# Binding an exposed strand and its nonpolar flank on a GntR-type protein

An exposed β-strand offers backbone hydrogen bonds that water already satisfies, and the nonpolar patches beside it are interspersed with arginines. A binder has to replace that water and cover those patches without stranding polar groups. Here the site belongs to an HTH gntR-type domain-containing protein from Actinomycetes, and the binder is a 69-residue miniprotein. All structures and effects below are predictions from a structural model, plausible but untested by experiment.

Target sequence: MSRAPRYQVIYDDLVSQIRAGALSKDSRLPGETELAKQYGVSRMTVRQALDLLESERFVIRRQGSGTFVSDHAEHGRRLNRLRSFADEIADTGGTASSRVVRCETAPASAEVAEAFGIAEGDLTNRLTRVRLIGGVPAALQDAWVPYSAAPSLSREPLVDDSLYRTLTKRFGVELRYADQSMVAVLLDAEQADLLGTQPGRPALEIHRTTYGSRGEVVEFTTSWTLPEFPFLMRIDAE

Starting binder: MSEEREEYKDEDGNIHLKMRLDLESENGYRGTTHVNLVSKDKELIEEFASFAIKLSKIFVDPEKANIFY

A model of the two together, with the target as the first chain:
């Protein structure tokens, strides 16, 4: 790409001014006509830049009053970085892969036993993985499957690098529905190290319980999912 | 999808956003997601709410979720 579109140049310049404090939060931007004059472009080009700034929450429009720098312009920068990151990954092919940290038969902890409705200490399969898209870590997963559902899970590589395809294709497990809970957390040191990032980075902690056709629990996974993941999963975006 | 949402601020100034998302895929897979977000930063809450909604839409269908799981 040898040259940015004219609206992108305007967008980048306005973002730079917001970051530098030349356009402070709650301040009013010049109108479209004045901006067009300042940048030597059409009003439509300015409007396109302002539409982008608004969609990324750098600015808000107040009907009849003009366009203002958002109280939350810092968060707009986060969304902008996530979109740029996803575009870069798409350019490189964006293939999913994983790094297996652990794959073993393990006795159920109290939490896992409760989730499965089994006794603490009953055998399960434990699979801990880092999921990567385009070589970029996107999630850390700690999955548990009852031993009876998948008696030899740990003895062979996963089908298509997928726990779910392995359960369905190799073990004949049906996946019918799931219940989830999600909380925002700050990554601890071990999680951050496995994900190749810093402690204290925000992530979604997801607890997922998956049920089979008879209502039996077939999988319980705790995962820590980085904000980049939804942009990397653009297959069904929006 | 249906969404139920409750938001309040506690004594320490933390914003609590609780959501219940009920989803059904084209293939008849269904799922419920409970989201609980706590922060003093309203925009961070909204970013993570959007994030949680996107993940929930992907994860309701096991064929889409297998790229993650």
């Amino acid at each position: 790409m040898s040259r940015a579109p004219r609206y992108q140049v305007i967008y980048d310049d306005l973002v730079s001014q917001i970051r530098a404090g030349a356009l402070s939060k709650d301040s009013r931007l010049p109108g479209e006509t004045e901006l067009a004059k300042q940048y030597g472009v059409s009003r439509m080009t300015v409007r396109q830049a302002l539409d982008l700034l608004e969609s990324e929450r750098f600015v808000i429009r107040r009907q009849g009053s003009g366009t203002f720098v958002s109280d939350h312009a810092e968060h707009g920068r986060r969304l902008n970085r996530l979109r740029s990151f996803a575009d870069e990954i798409a350019d490189t092919g964006g293939t999913a892969s994983s790094r297996v940290v652990r794959c073993e038969t393990a006795p159920a902890s109290a939490e896992v036993a409760e989730a499965f409705g089994i006794a603490e200490g009953d055998l399960t399969n434990r699979l801990t993985r880092v999921r990567l898209i385009g070589g970029v870590p996107a999630a850390l997963q700690d999955a548990w499957v009852p031993y009876s559902a998948a008696p030899s899970l740990s003895r062979e590589p996963l089908v298509d690098d997928s726990l779910y395809r392995t359960l369905t294709k190799r073990f004949g497990v049906e996946l019918r529905y799931a219940d989830q809970s999600m909380v925002a957390v700050l990554l601890d040191a071990e999680q951050a190290d496995l994900l190749g990032t810093q402690p204290g980075r925000p992530a979604l902690e997801i607890h997922r319980t998956t049920y089979g056709s008879r209502g039996e629990v077939v999988e319980f996974t705790t995962s820590w999912t980085l904000p980049e993941f939804p942009f990397l999963m653009r297959i069904d975006a929006e | 999808m249906s969404e139920e949402r409750e938001e309040y601020k506690d004594e320490d100034g933390n914003i609590h956003l609780k959501m219940r998302l009920d989803l059904e895929s084209e293939n008849g897979y269904r799922g419920t997601t409970h989201v609980n977000l706590v922060s003093k930063d309203k925009e961070l809450i909204e970013e993570f709410a959007s994030f949680a909604i996107k993940l929930s839409k992907i994860f309701v269908d096991p064929e889409k979720a297998n790229i993650f799981y």

At the outset, the binder's strand 3 pairs with the target strand at Gln180 and Met182. Binder helix 1 lays Phe48, Phe51 and Leu55 on the neighbouring nonpolar surface, while helix 2 and the C-terminus reach toward the target's Arg129, Arg131 and Tyr164. Each step makes one or more swaps in the parent, the best design so far, and is compared with it.

## Helix 1 and the C-terminal segment

Step 1 swaps Lys57 to Met in helix 1, and computed binding goes down. The lysine has no stable partner, and the methionine only grazes the target's Arg78 and Leu82. In this pose the swap probably gives up a well-solvated charge for very little burial. The starting design remains the parent.

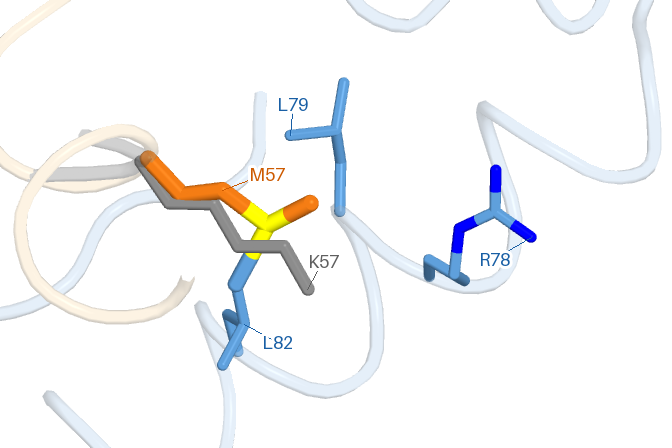
Lys57 to Met near target Arg78, Leu79 and Leu82, with the old binder overlaid on the new pose, the old side chain gray, the new one orange and target residues blue. Dashes in these pictures mark polar contacts in a single prediction; some don't hold up in repeat predictions, and the text doesn't count them.

Step 2 combines Glu47 to Ala with Asn66 to Asp, and the pair underperforms in silico. In helix 2, Asp66 keeps the backbone hydrogen bond to target Ser162 and adds a salt bridge to target Arg165. In helix 1, Ala47 forfeits the salt bridge to target Arg78. The new ion pair may not repay the lost one, although either swap could be responsible. Both are dropped.

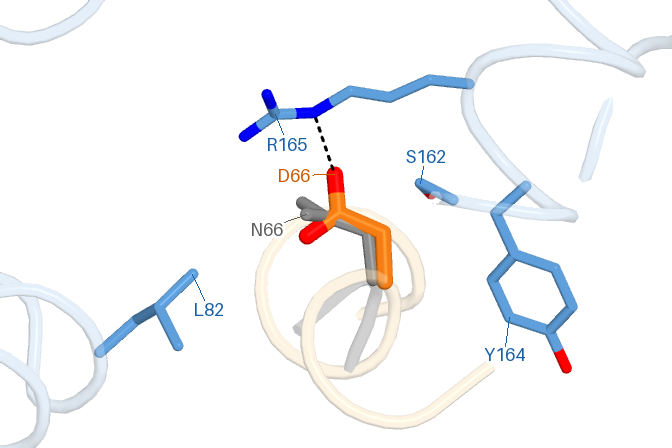
Asn66 to Asp with target Leu82, Ser162, Tyr164 and Arg165, the old binder overlaid on the new pose.

In step 3, Asn66 to Ser is made alone, and the predicted effect is positive. The backbone bond to target Ser162 persists, and where asparagine simply rests against target Arg165, serine accepts a hydrogen bond from it. A short, neutral polar group appears to fit this spot well. Ser66 is carried forward.

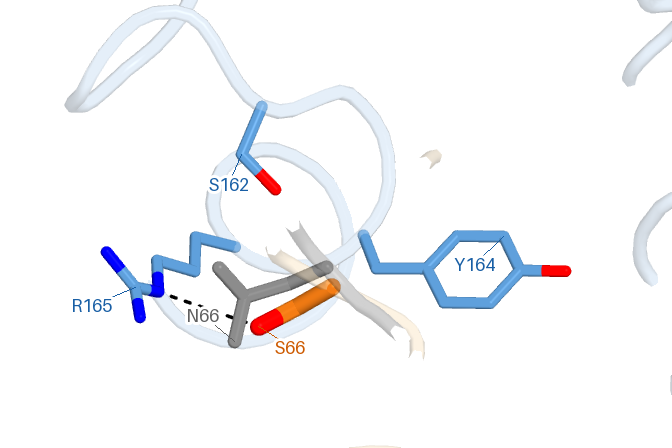
Asn66 to Ser beside target Ser162, Tyr164 and Arg165.

Step 4 pairs Pro62 to Lys with Tyr69 to Phe, and predicted affinity falls sharply. The variant has no reliable placement on the target, so its contacts cannot be read. In the parent, Pro62 touches target Leu175, and the terminal Tyr69 lies against target Tyr164, Arg208 and Thr221. Losing proline's rigidity in helix 2 or tyrosine's hydroxyl could each matter, and neither swap is kept.

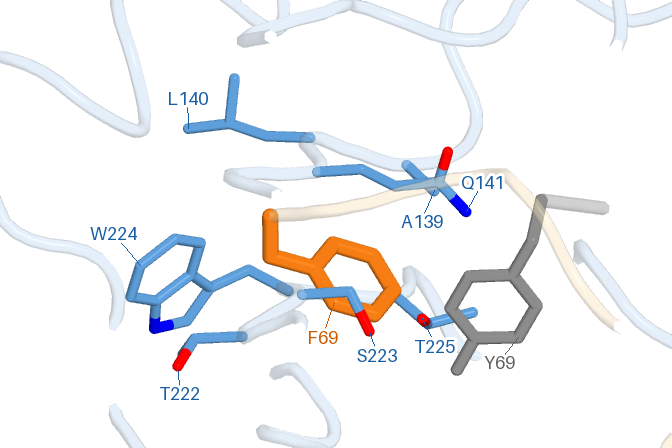
Tyr69 to Phe, laid onto the earlier design's pose, with target Ala139, Gln141, Ser223 and Thr225 among the residues drawn.

With Leu44 to Arg and Ala65 to Val, step 5 has a strongly negative predicted effect. Position 44 in helix 1 is marginal in both forms, brushing target Arg78 as leucine and target Pro202 as arginine. Val65 meets target Tyr164 as alanine does, but the adjacent Ser66 loses its bond to target Arg165. A β-branched residue may distort helix 2, or the added charge may be unwelcome near target Arg78. The parent stands.

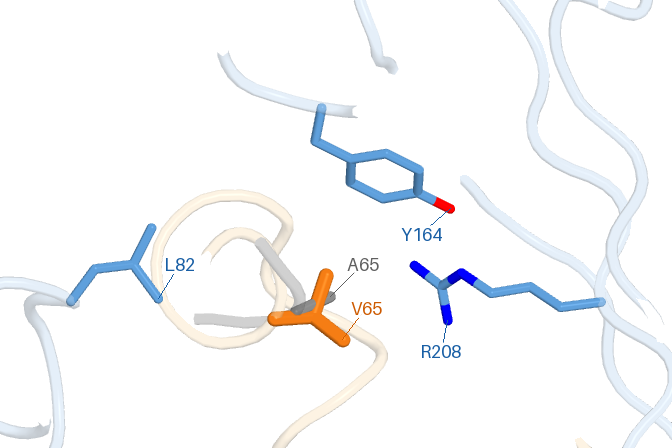
Ala65 to Val with target Leu82, Tyr164 and Arg208, the old binder overlaid on the new pose.

## Strand 3 and the loop before it

Step 6 changes Glu26 to Pro, and computed binding is essentially unchanged. Neither residue engages the target from this loop, which seems able to accommodate proline's restricted backbone. The parent keeps Glu26.

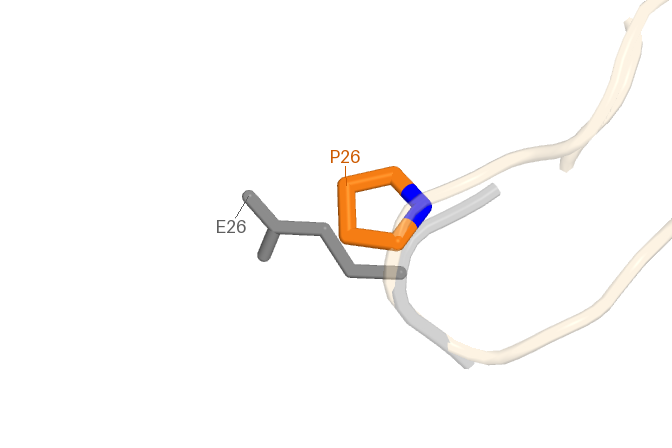
Glu26 to Pro, with no target residue close enough to be drawn.

Step 7 introduces Leu37 to Phe and Tyr69 to His, and the variant underperforms badly in silico. Phe37, in strand 3, extends leucine's contact with target Ala184 to Val183 and Leu204. However, the pose shifts, so that binder Val35 leaves target Met182 and binder Phe48 leaves target Pro202 and Ala203. His69 retains the backbone bonds but no longer reaches target Thr221. Crowding at one position and underfilling at the other are both plausible, and both swaps are discarded.

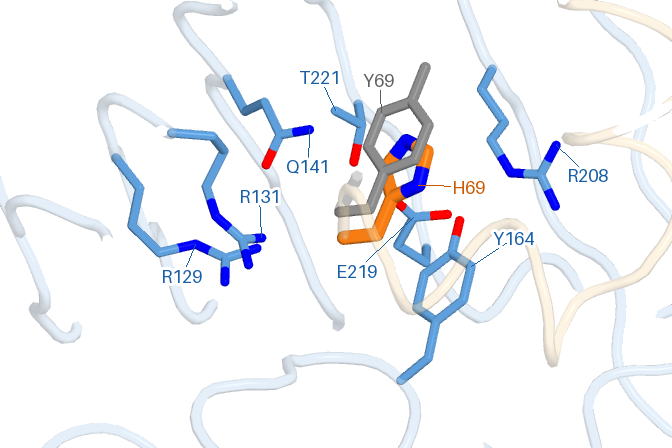
Tyr69 to His among target Arg129, Arg131, Gln141, Tyr164, Arg208, Glu219 and Thr221, the old binder overlaid on the new pose.

For Arg30 to Lys in step 8, predicted affinity holds level. Both cationic side chains merely skim target Tyr177 from strand 3. Binder Ser66 loses its bond to target Arg165 at no evident cost, which cautions against resting the result of step 3 on that bond alone. The swap is not adopted here.

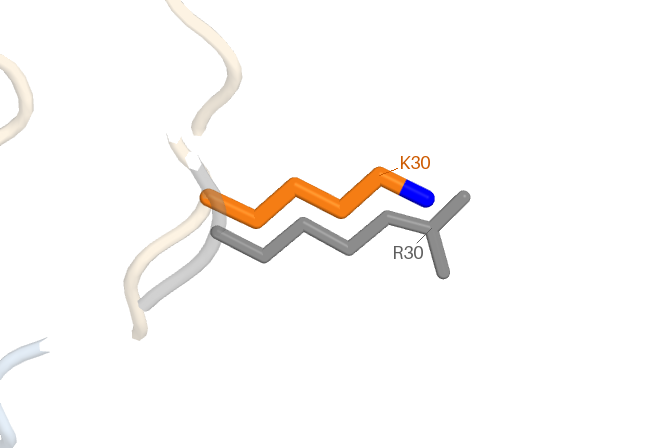
Arg30 to Lys, with no target residue near enough to appear.

## The helical face

Step 9 makes Phe48 to Leu and Ile58 to Asn, both in helix 1, and computed binding drops steeply. The phenylalanine ring spans target Ala184, Pro202, Ala203, Leu204 and Pro227, whereas leucine only just reaches Ala184 and Pro227. Asn58 stays against target Ile235 and adds a hydrogen bond to its backbone. The vacated nonpolar patch is the likelier cause, though it is not tested separately. The parent is retained.

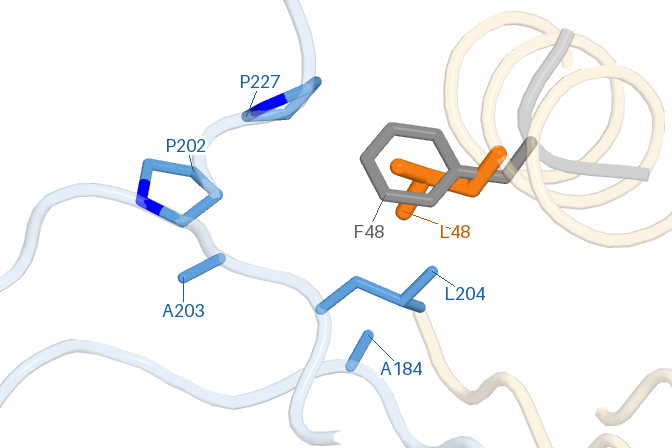
Phe48 to Leu over target Ala184, Pro202, Ala203, Leu204 and Pro227.

Step 10 brings together Glu43 to Ala, Lys57 to Glu and Ser66 to Pro, and the predicted effect is markedly negative. Ala43 gives up a hydrogen bond to target His75, and Glu57 finds no partner. Pro66 loses the bonds to target Ser162 and Arg165, while binder Ala65 slips off target Tyr164 and Tyr69 off target Thr221. Proline lacks an amide hydrogen and constrains the backbone, so it may unsettle the whole C-terminal segment. None of these swaps is kept.

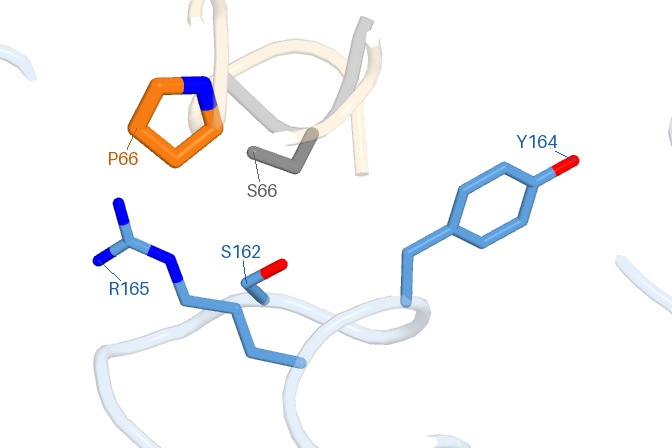
Ser66 to Pro beside target Ser162, Tyr164 and Arg165.

In step 11, Glu43 to Trp and Lys54 to Ile are made together, and the variant outperforms the parent in silico. Trp43 exchanges the bond to target His75 for contact with target Arg57 and His72, side chains that can stack with an indole ring. Ile54 settles against target Pro230, whereas the lysine only brushes target Phe231 and Ala237. Extra nonpolar coverage by helix 1 may explain the gain, but the credit cannot be divided. Both swaps enter the parent.

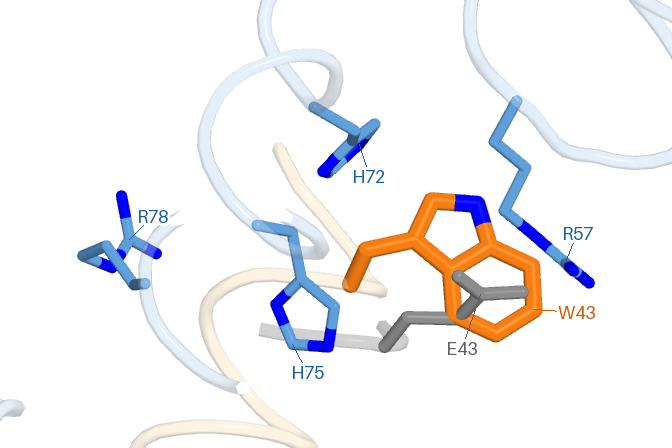
Glu43 to Trp with target Arg57, His72, His75 and Arg78.

Step 12 swaps Ser56 to Thr in helix 1, with a neutral predicted effect. Either hydroxyl residue sits at the fringe of target Gln180 and Met182, so the added methyl probably buries little. Ser56 stays.

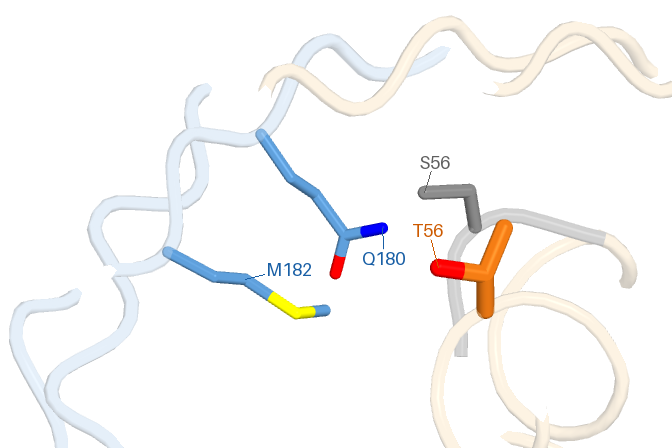
Ser56 to Thr near target Gln180 and Met182.

Step 13 combines Glu26 to Pro, Lys64 to Leu and Ile67 to Glu, and predicted affinity falls. Pro26, neutral in step 6, again makes no contact, and position 64 has no lasting partner in either form. Glu67 keeps the backbone bond to target Arg131 but trades nonpolar contact with target Met233 for a salt bridge to Arg165. Binder Trp43 also loses its partners. As in step 2, an acid paired with target Arg165 accompanies a loss, without being proven its cause. The parent is unchanged.

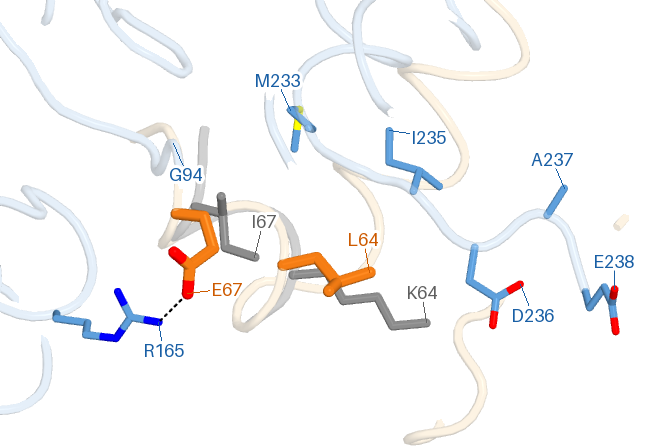
Ile67 to Glu and Lys64 to Leu, with target Arg165, Met233 and Ile235 among the residues drawn.

## The paired strand and its helical neighbours

With Arg30 to Lys, Gly31 to Ser and Lys57 to Met in step 14, computed binding goes up. Lys30 pairs its backbone with target Ala178, and Ser31 lies lightly alongside target Ala178 and Gln180. Met57 now rests on target Arg83 and Ala86, and the binder's N-terminus meets target His75 and Leu79. These gains come despite Trp43 losing its contacts and Glu47 its salt bridge.

Met57 alone is unfavourable in step 1 and Lys30 alone is neutral in step 8, so context seems to matter. Ser31 may firm up the strand, or the Trp43 and Ile54 now present may alter how helix 1 sits. All three swaps are carried forward.

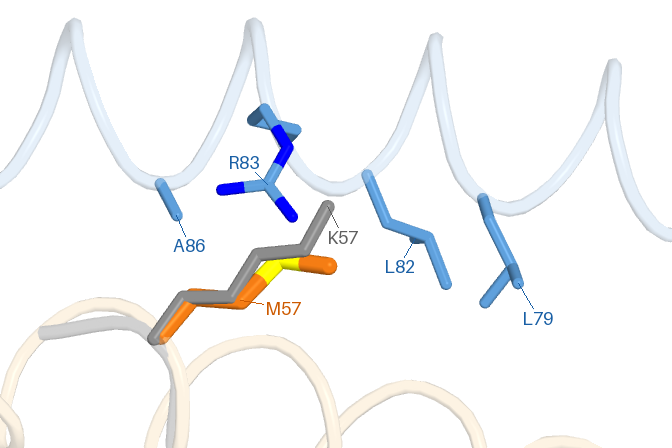
Lys57 to Met with target Leu79, Leu82, Arg83 and Ala86, the old binder overlaid on the new pose.

Step 15 makes Thr32 to Gln and Val35 to Trp in strand 3, and predicted affinity falls a long way. Gln32 preserves the backbone pairing with target Ala178 and Gln180, and Trp35 still touches target Met182. Farther out, binder Gly28, Leu37 and Leu44 lose target Arg176, Ala184 and Pro202, respectively. Replacing strand-favouring, β-branched residues with larger ones may loosen the strand's ends. Both swaps are rejected.

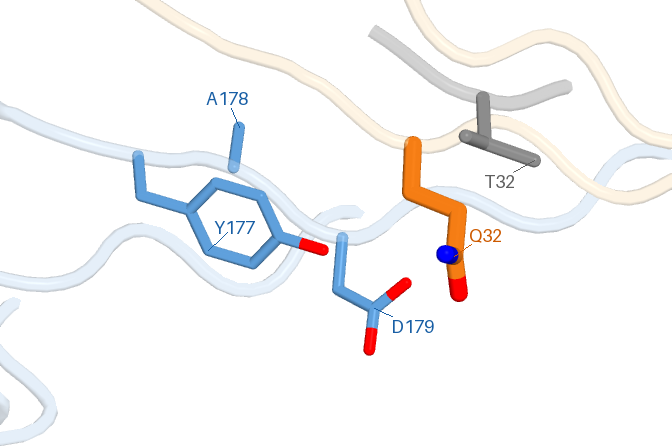
Thr32 to Gln alongside target Tyr177, Ala178 and Asp179.

Step 16 applies Met57 to Lys and Ala65 to Gly, and the variant underperforms by a wide margin in silico. Lys57 lets go of target Arg83 and Ala86, and the N-terminal contacts gained in step 14 disappear. Gly65 lacks the methyl that meets target Tyr164 and probably makes helix 2 more flexible. Either loss could contribute, and the parent keeps Met57 and Ala65.

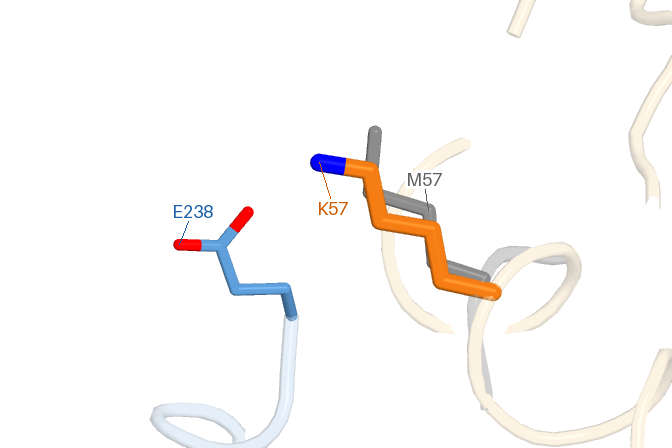
Met57 to Lys with target Glu238, the old binder overlaid on the new pose.

Step 17 introduces Glu3 to Thr, His34 to Gln and Asn36 to Tyr, and computed binding stays about where it is. Thr3, in strand 1, drops a hydrogen bond to target His75. Gln34 keeps the pairing with target Gln180 and Met182, and Tyr36 that with Met182. These bonds use the backbone, which likely explains the tolerance for different side chains. The swaps are not taken up.

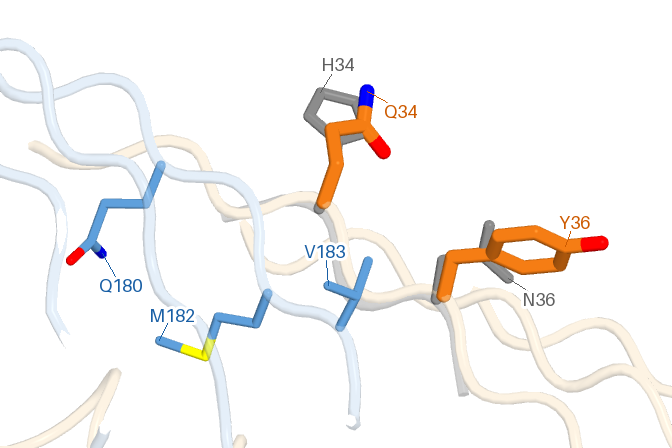
His34 to Gln and Asn36 to Tyr along target Gln180, Met182 and Val183.

## The resulting interface

The best design is that of step 14, carrying Lys30, Ser31, Trp43, Ile54, Met57 and Ser66. Its predicted binding is far better than that of the start, and its interface is modelled with confidence.

Final binder: MSEEREEYKDEDGNIHLKMRLDLESENGYKSTTHVNLVSKDKWLIEEFASFAIILSMIFVDPEKASIFY

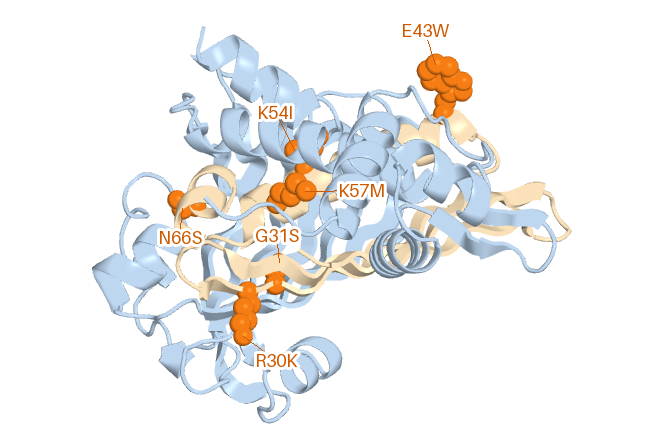
The whole final complex, with the target pale blue, the binder pale orange and side chains that differ from the start as orange spheres.

The predictions favor a binder strand whose backbone, at positions 30, 32, 34 and 36, pairs with target Ala178, Gln180 and Met182. Side chains at 30, 34 and 36 have some latitude, while the better designs retain the compact Thr32, Val35 and Leu37.

In helix 1, they favor aromatic Phe48 and Phe51 over the target surface around Leu204 and Pro227, with Leu55 on target Phe229. Nonpolar Ile54, Met57 and Ile58 cover the target helix from Leu82 to Ile89, although methionine at 57 appears useful only in a supporting context. Trp43 has no steady contact in the final model, so its role is uncertain.

At the C-terminus, the favored binder has Pro62 on target Leu175, a small Ala65 on target Tyr164, a short polar Ser66 by target Arg165 and a nonpolar Ile67 on target Met233. Aromatic Phe68 and Tyr69 rest on the target sheet, with backbone bonds to its Arg129, Arg131 and Gln141.

The predictions argue against shrinking Phe48, enlarging the compact strand residues, replacing Pro62, Ala65 or Tyr69, putting proline at 66, or adding acids at 66 or 67 to pair with target Arg165. Each of these cautions comes from a combined swap, so it marks a risk without assigning the loss to a single residue.